Desulfoferrodoxin is a non-heme iron protein that protects anaerobic microbes by reducing superoxide. The site addressed here consisted largely of loops, flanked by strands and a little helix, and the binder was an antibody Fv. All structures and binding outcomes described below were computed, not measured.

Target sequence: MTNKLDIFKCNVCGNIVEVVLSGGGELVCCNQPMELVVPKTSVESGEKHIPVLEENGDDKTVRVGSMPHPMEDEHYIQFIEVISKDQKWVKRKYLHPHEQPEMKFKCKCDKKFDAFAHCNLHGLWENKFEGENHNGQ

Starting design: VH: QVQLVQSGAEVKKPGASVKVSCKAFGYTFNNYFIHWVRQAPGQGLEWVGWINFKRGSTNYAQKFQGRVTMTRDTSISTAYMELSRLRSDDTAVYYCARTNNITGRPLYFEYWGQGTMVTVSS VL: DIQMTQSPSSVSASVGDRVTIACRASQSIWIDLNWYQQRPGKAPQLLIYAASSLYSGVPSRFSGSGSGTDFTLTINSLQPEDFATYYCQQSDISPRTFGGGTKLEIK

Binder residues are marked HC (heavy chain) or LC (light chain), and unmarked residues belong to the target. Numbering runs sequentially along each chain rather than following an antibody scheme.

In the starting model, CDR-L1 lay against the target's E44 to H49 stretch and H122, while CDR-L3 followed the loop from P70 to H75. Both chains converged on that loop's E74, and CDR-H3 also reached V12, I16, Q78 and N120. This design was the first running best.

## Trial 1: LC S94R

LC S94, in CDR-L3, hydrogen-bonded to E72 through its backbone. Predicted binding strength for the LC S94R variant was far lower than for the running best. The arginine could not be placed reliably, so its contacts offered no explanation. Although a positive charge might seem to suit an acidic loop, the position may have lacked room for a long side chain.

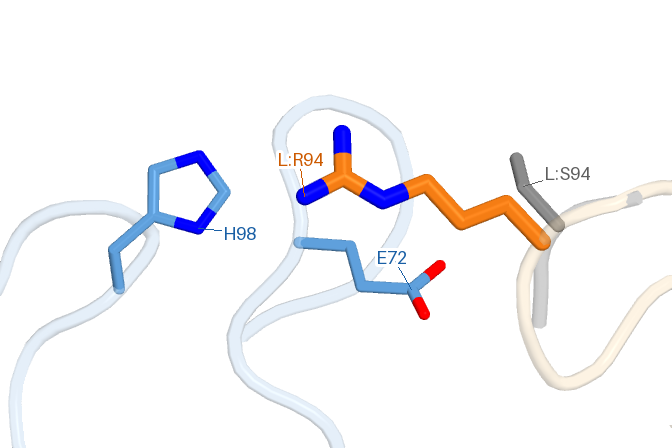
LC S94R near target E72 and H98, with the old side chain in gray, the new one in orange and target residues in blue. Throughout, dashed lines are the polar contacts of just the one model drawn; the text counts only contacts that most of the models share.

## Trial 2: LC D92E

LC D92, also in CDR-L3, formed a salt bridge with K48 and hydrogen-bonded to H75 through both backbone and side chain. Carrying LC D92E, the modelled complex appeared about as stable as the running best, and the mutation was not kept. Glutamate preserved the salt bridge and backbone bond but exchanged the side-chain bond for packing on P70, probably an even trade.

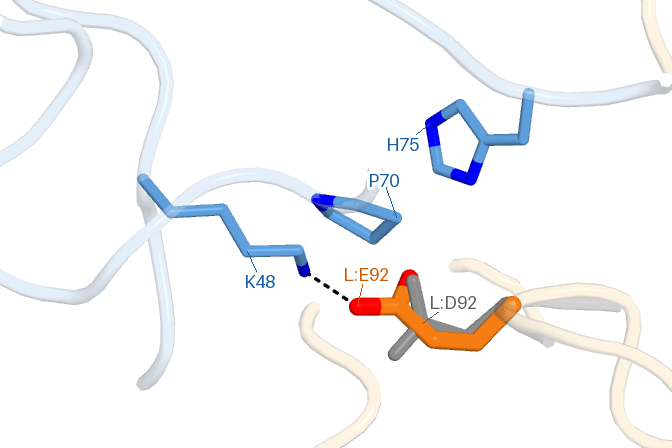
LC D92E with target K48, P70 and H75.

## Trial 3: LC W30F

LC W30, in CDR-L1, hydrogen-bonded to E44 and rested against E44, G46, E47, H49, H122 and W125. LC W30F was predicted to help binding and became the running best.

Phenylalanine kept G46, H49, H122 and W125, and touched V43 and S45 in place of E44 and E47. The LC S28 backbone gained a hydrogen bond to K48, while framework residue LC G68 lost its backbone bond to S45. The smaller ring may have fitted this partly aromatic surface well enough to outweigh the lost indole hydrogen bond.

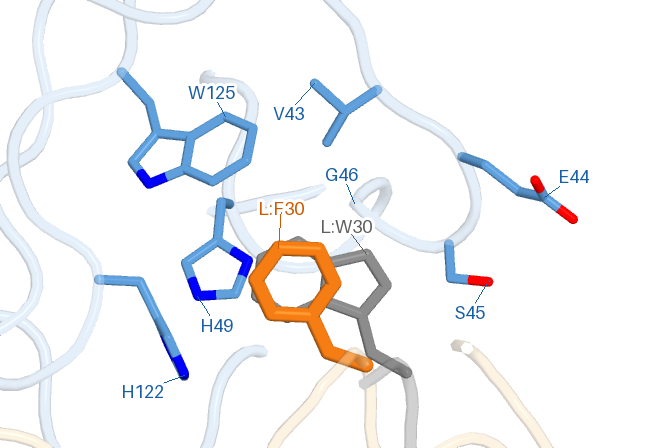
LC W30F among target V43, E44, S45, G46, H49, H122 and W125.

## Trial 4: LC D92E

LC D92E was tried again, now alongside LC F30, where the aspartate still engaged K48 and H75. Computed binding strength seemed level with the running best, which stayed unchanged. Glutamate again traded a hydrogen bond to H75 for contact with P70, suggesting that either acid suited the position. A new salt bridge between HC R55 and D73 brought no evident net benefit.

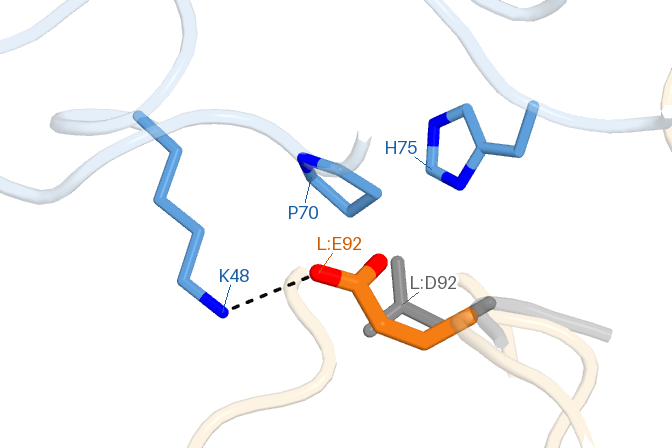
LC D92E beside target K48, P70 and H75.

## Trial 5: HC F33R

The ring of HC F33, in CDR-H1, lay against D73 and E74. With HC F33R, the predicted complex appeared about as stable as the running best, so phenylalanine stayed. Arginine touched only E74 and formed no salt bridge. HC W50 gained packing and a hydrogen bond with E74 as HC T99 lost its own bond there, so the contacts were apparently just redistributed.

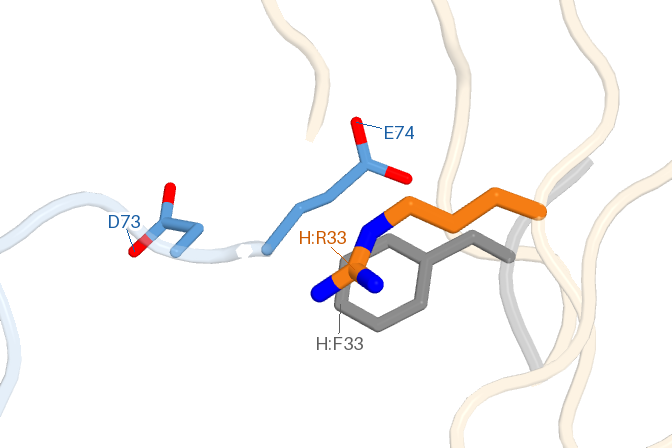
HC F33R with target D73 and E74.

## Trial 6: LC R96H

In the running best, LC R96 of CDR-L3 formed a salt bridge with E74. LC R96H neither helped nor hurt predicted binding and was set aside. Histidine hydrogen-bonded to E74, as did HC W50. Together, these donors may have compensated for the lost charge pair.

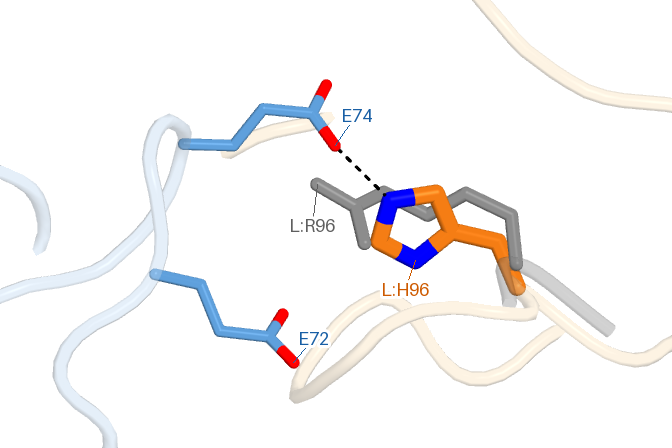
LC R96H with target E72 and E74.

## Trial 7: HC W50K

HC W50, in CDR-H2, leaned on D73. Expected binding strength for the HC W50K variant was roughly level with the running best, and tryptophan remained. Lysine formed a salt bridge with E74, but LC D92 lost a hydrogen bond to H75 and LC I93 lost contact with E72. These losses, along with the missing ring, plausibly offset the new attraction.

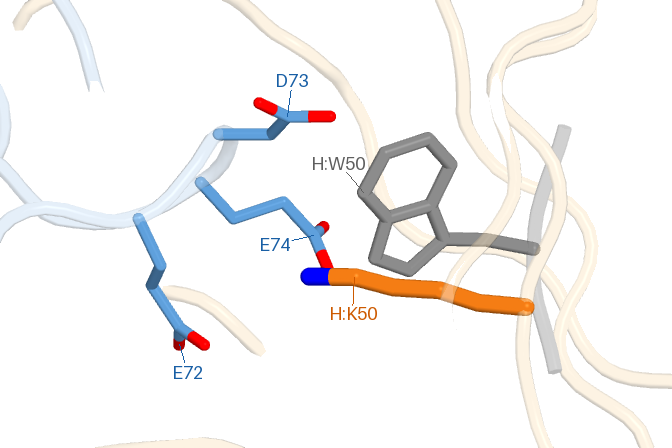
HC W50K beside target E72, D73 and E74.

## Trial 8: HC H35N

HC H35, in CDR-H1, hydrogen-bonded to E74. Carrying HC H35N, the modelled complex appeared less stable than the running best. Asparagine made no persistent contact with the target, probably because it was too short to reach the carboxylate. HC W50 and LC S94 picked up hydrogen bonds to E74, but HC T99 lost its bond there, HC F33 left D73, and LC D92 lost a bond to H75.

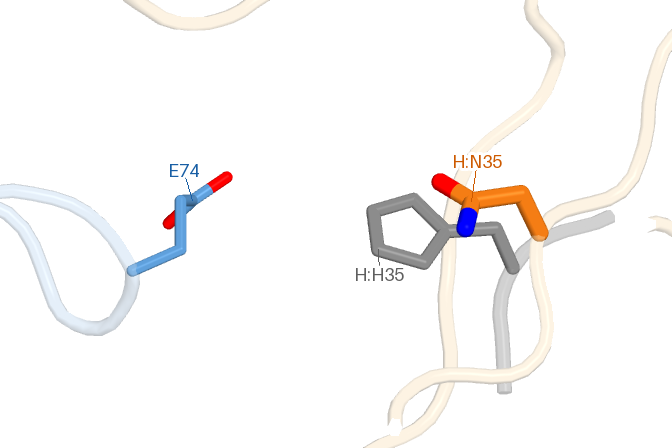
HC H35N with target E74.

## Trial 9: LC F30S

LC F30 covered V43, S45, G46, H49, H122 and W125. In the prediction, LC F30S hurt binding severely. Serine only grazed S45, and a new contact between HC F29 and C13 did not make up the difference. Since tryptophan and phenylalanine had both spanned this patch, the likely cause was the loss of a broad packing surface.

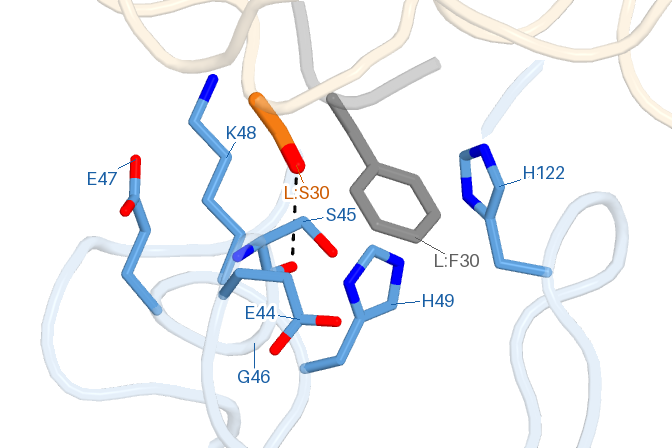
LC F30S with target E44 through H49 and H122.

## Trial 10: LC R96W

LC R96W put tryptophan in place of the arginine paired with E74. Predicted binding strength fell far below that of the running best. Tryptophan scarcely reached E74, which also lost its hydrogen bonds from HC H35 and HC T99, and the LC S28 bond to K48 disappeared. Despite new E74 contacts from HC W50 and LC S94, the bulky ring seemed to disrupt a polar network that arginine and histidine could both support.

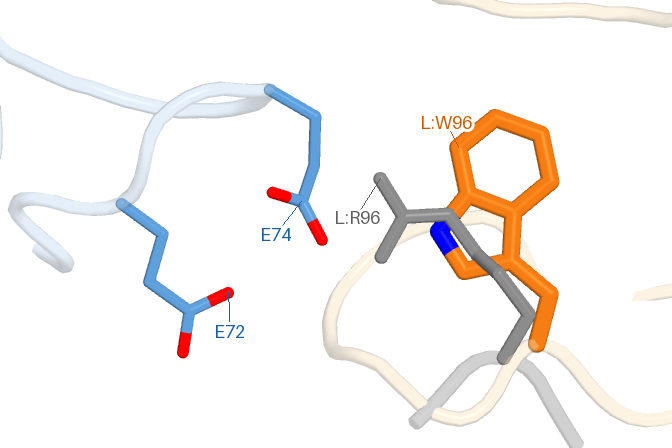
LC R96W with target E72 and E74.

## Trial 11: HC T103N

HC T103, in CDR-H3, sat against I16 and hydrogen-bonded to Q78. With HC T103N, the computed complex appeared more stable than the running best, and the mutation was carried forward.

Asparagine retained both contacts, packed against G14 and hydrogen-bonded to the G14 backbone. An amide offers separate donor and acceptor groups, which probably let it bridge these strand residues. The gain came even though K48 lost its bonds to LC S28 and LC D92.

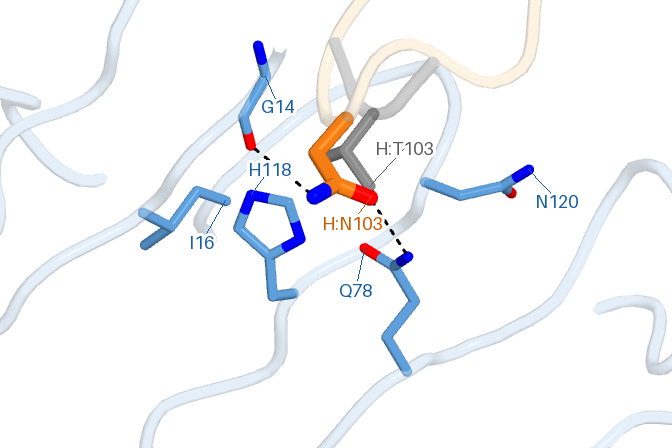
HC T103N among target G14, I16, Q78, H118 and N120.

## Trial 12: HC R105K

At this stage HC R105, in CDR-H3, made a backbone-to-backbone hydrogen bond with N120. HC R105K had little effect on predicted binding and was not adopted. Lysine kept that bond and added packing on N11 and a hydrogen bond to its backbone, while HC F29 gained contact with V12 and C30. The unchanged main-chain bond may have mattered more than these additions.

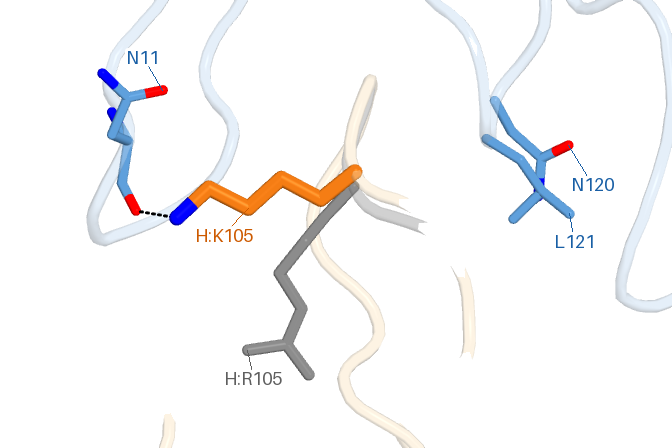
HC R105K with target N11, N120 and L121.

## Trial 13: HC N30F

HC N30, in CDR-H1, had no lasting contact with the target. Modelled binding strength for the HC N30F variant seemed level with the running best, which was retained. The ring only brushed V12, presumably burying too little surface to matter.

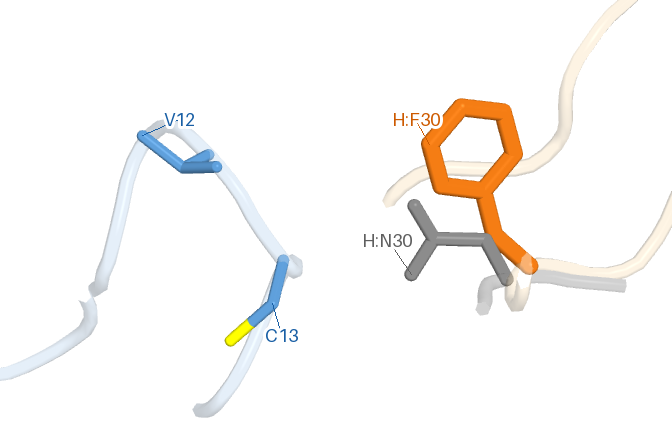
HC N30F near target V12 and C13.

## Trial 14: HC N30Y

HC N30Y replaced the same unengaged asparagine with tyrosine. The predicted complex appeared about as stable as the running best, so asparagine stayed. Tyrosine also just skimmed V12, and elsewhere the LC G68 backbone bonded to S45. Both aromatic variants suggested a position too peripheral for useful packing.

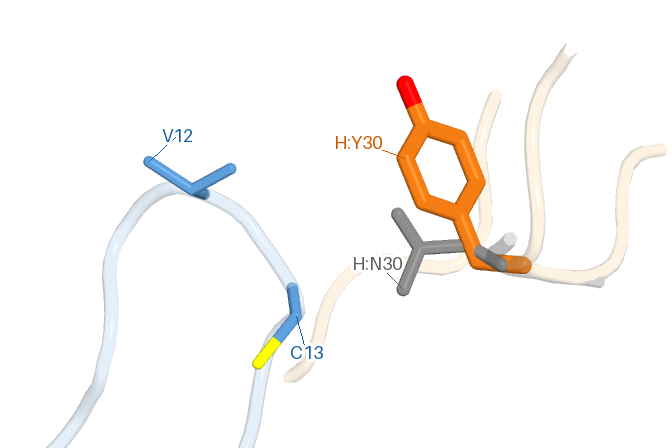
HC N30Y near target V12 and C13.

## Trial 15: HC T28I

HC T28, also in CDR-H1, made no consistent target contact. HC T28I neither helped nor hurt computed binding and was left out. Isoleucine likewise found no partner, the likely reason for the neutral result, although HC R105 gained a hydrogen bond to the N11 backbone.

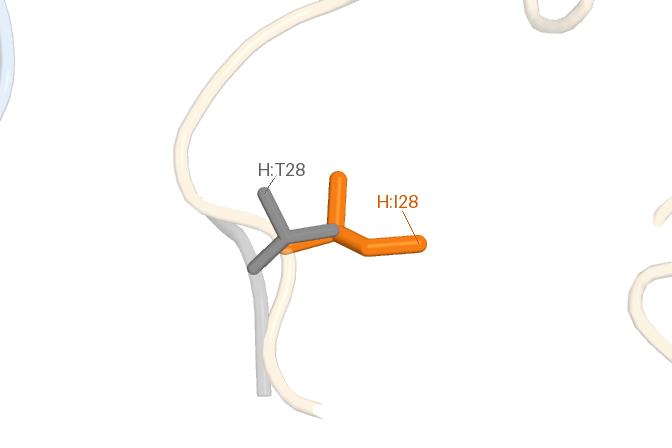
HC T28I, with no target residue close enough to be drawn.

## Trial 16: LC S94Y

LC S94 still held E72 through a backbone hydrogen bond. Predicted binding strength for the LC S94Y variant was far lower than for the running best. Tyrosine lost that bond and lay against E74 instead. LC D92 also lost a bond to H75, LC I93 left P70, and HC N103 stopped packing on G14. Taken with the arginine result, this suggested that large side chains here unseated CDR-L3.

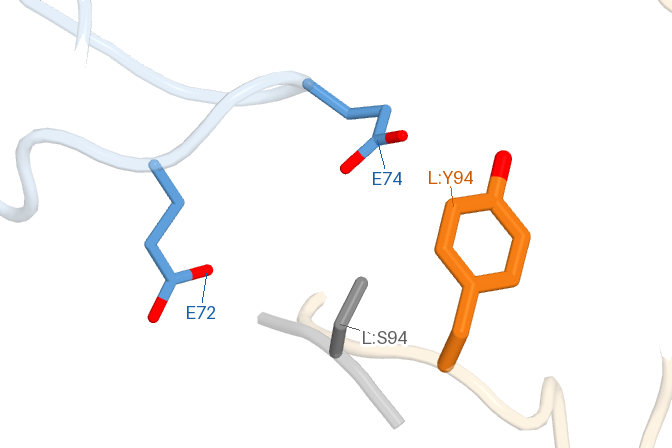
LC S94Y with target E72 and E74.

## The final design

The best design overall carried LC W30F + HC T103N. It was predicted to bind far better than the starting design, and its interface was modelled with confidence.

Final design: VH: QVQLVQSGAEVKKPGASVKVSCKAFGYTFNNYFIHWVRQAPGQGLEWVGWINFKRGSTNYAQKFQGRVTMTRDTSISTAYMELSRLRSDDTAVYYCARTNNINGRPLYFEYWGQGTMVTVSS VL: DIQMTQSPSSVSASVGDRVTIACRASQSIFIDLNWYQQRPGKAPQLLIYAASSLYSGVPSRFSGSGSGTDFTLTINSLQPEDFATYYCQQSDISPRTFGGGTKLEIK

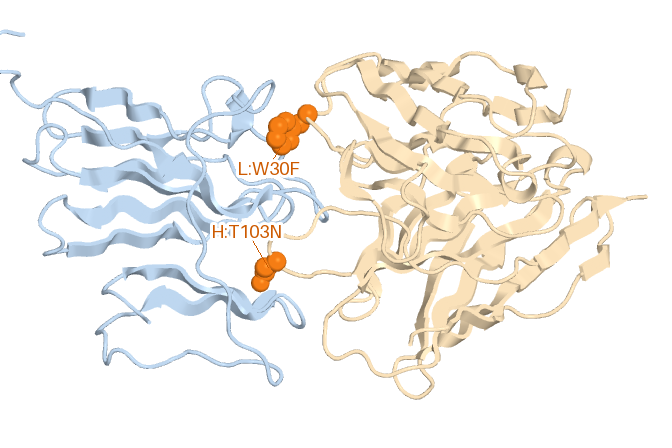
The whole final complex, with the target in pale blue, the binder in pale orange and the side chains of LC W30F + HC T103N as orange spheres.

## What the target wanted from a binder

The predictions favored an aromatic ring at LC 30 against H49, H122 and W125, with phenylalanine ahead of tryptophan. At HC 103 they favored an amide linking G14 and Q78, next to the backbone bonds from HC G104 and HC R105 to N120. Around E74 they favored well-placed polar partners: histidine at HC 35, and arginine or histidine at LC 96. A small serine suited LC 94, and either acid served at LC 92.

The changes to avoid were bulk at LC 94, tryptophan at LC 96, a shorter side chain at HC 35 and loss of the ring at LC 30. Extra positive charge at HC 33 or HC 50 brought no predicted gain despite the acidic loop nearby, and neither did more hydrophobic side chains at the peripheral positions HC 28 and HC 30.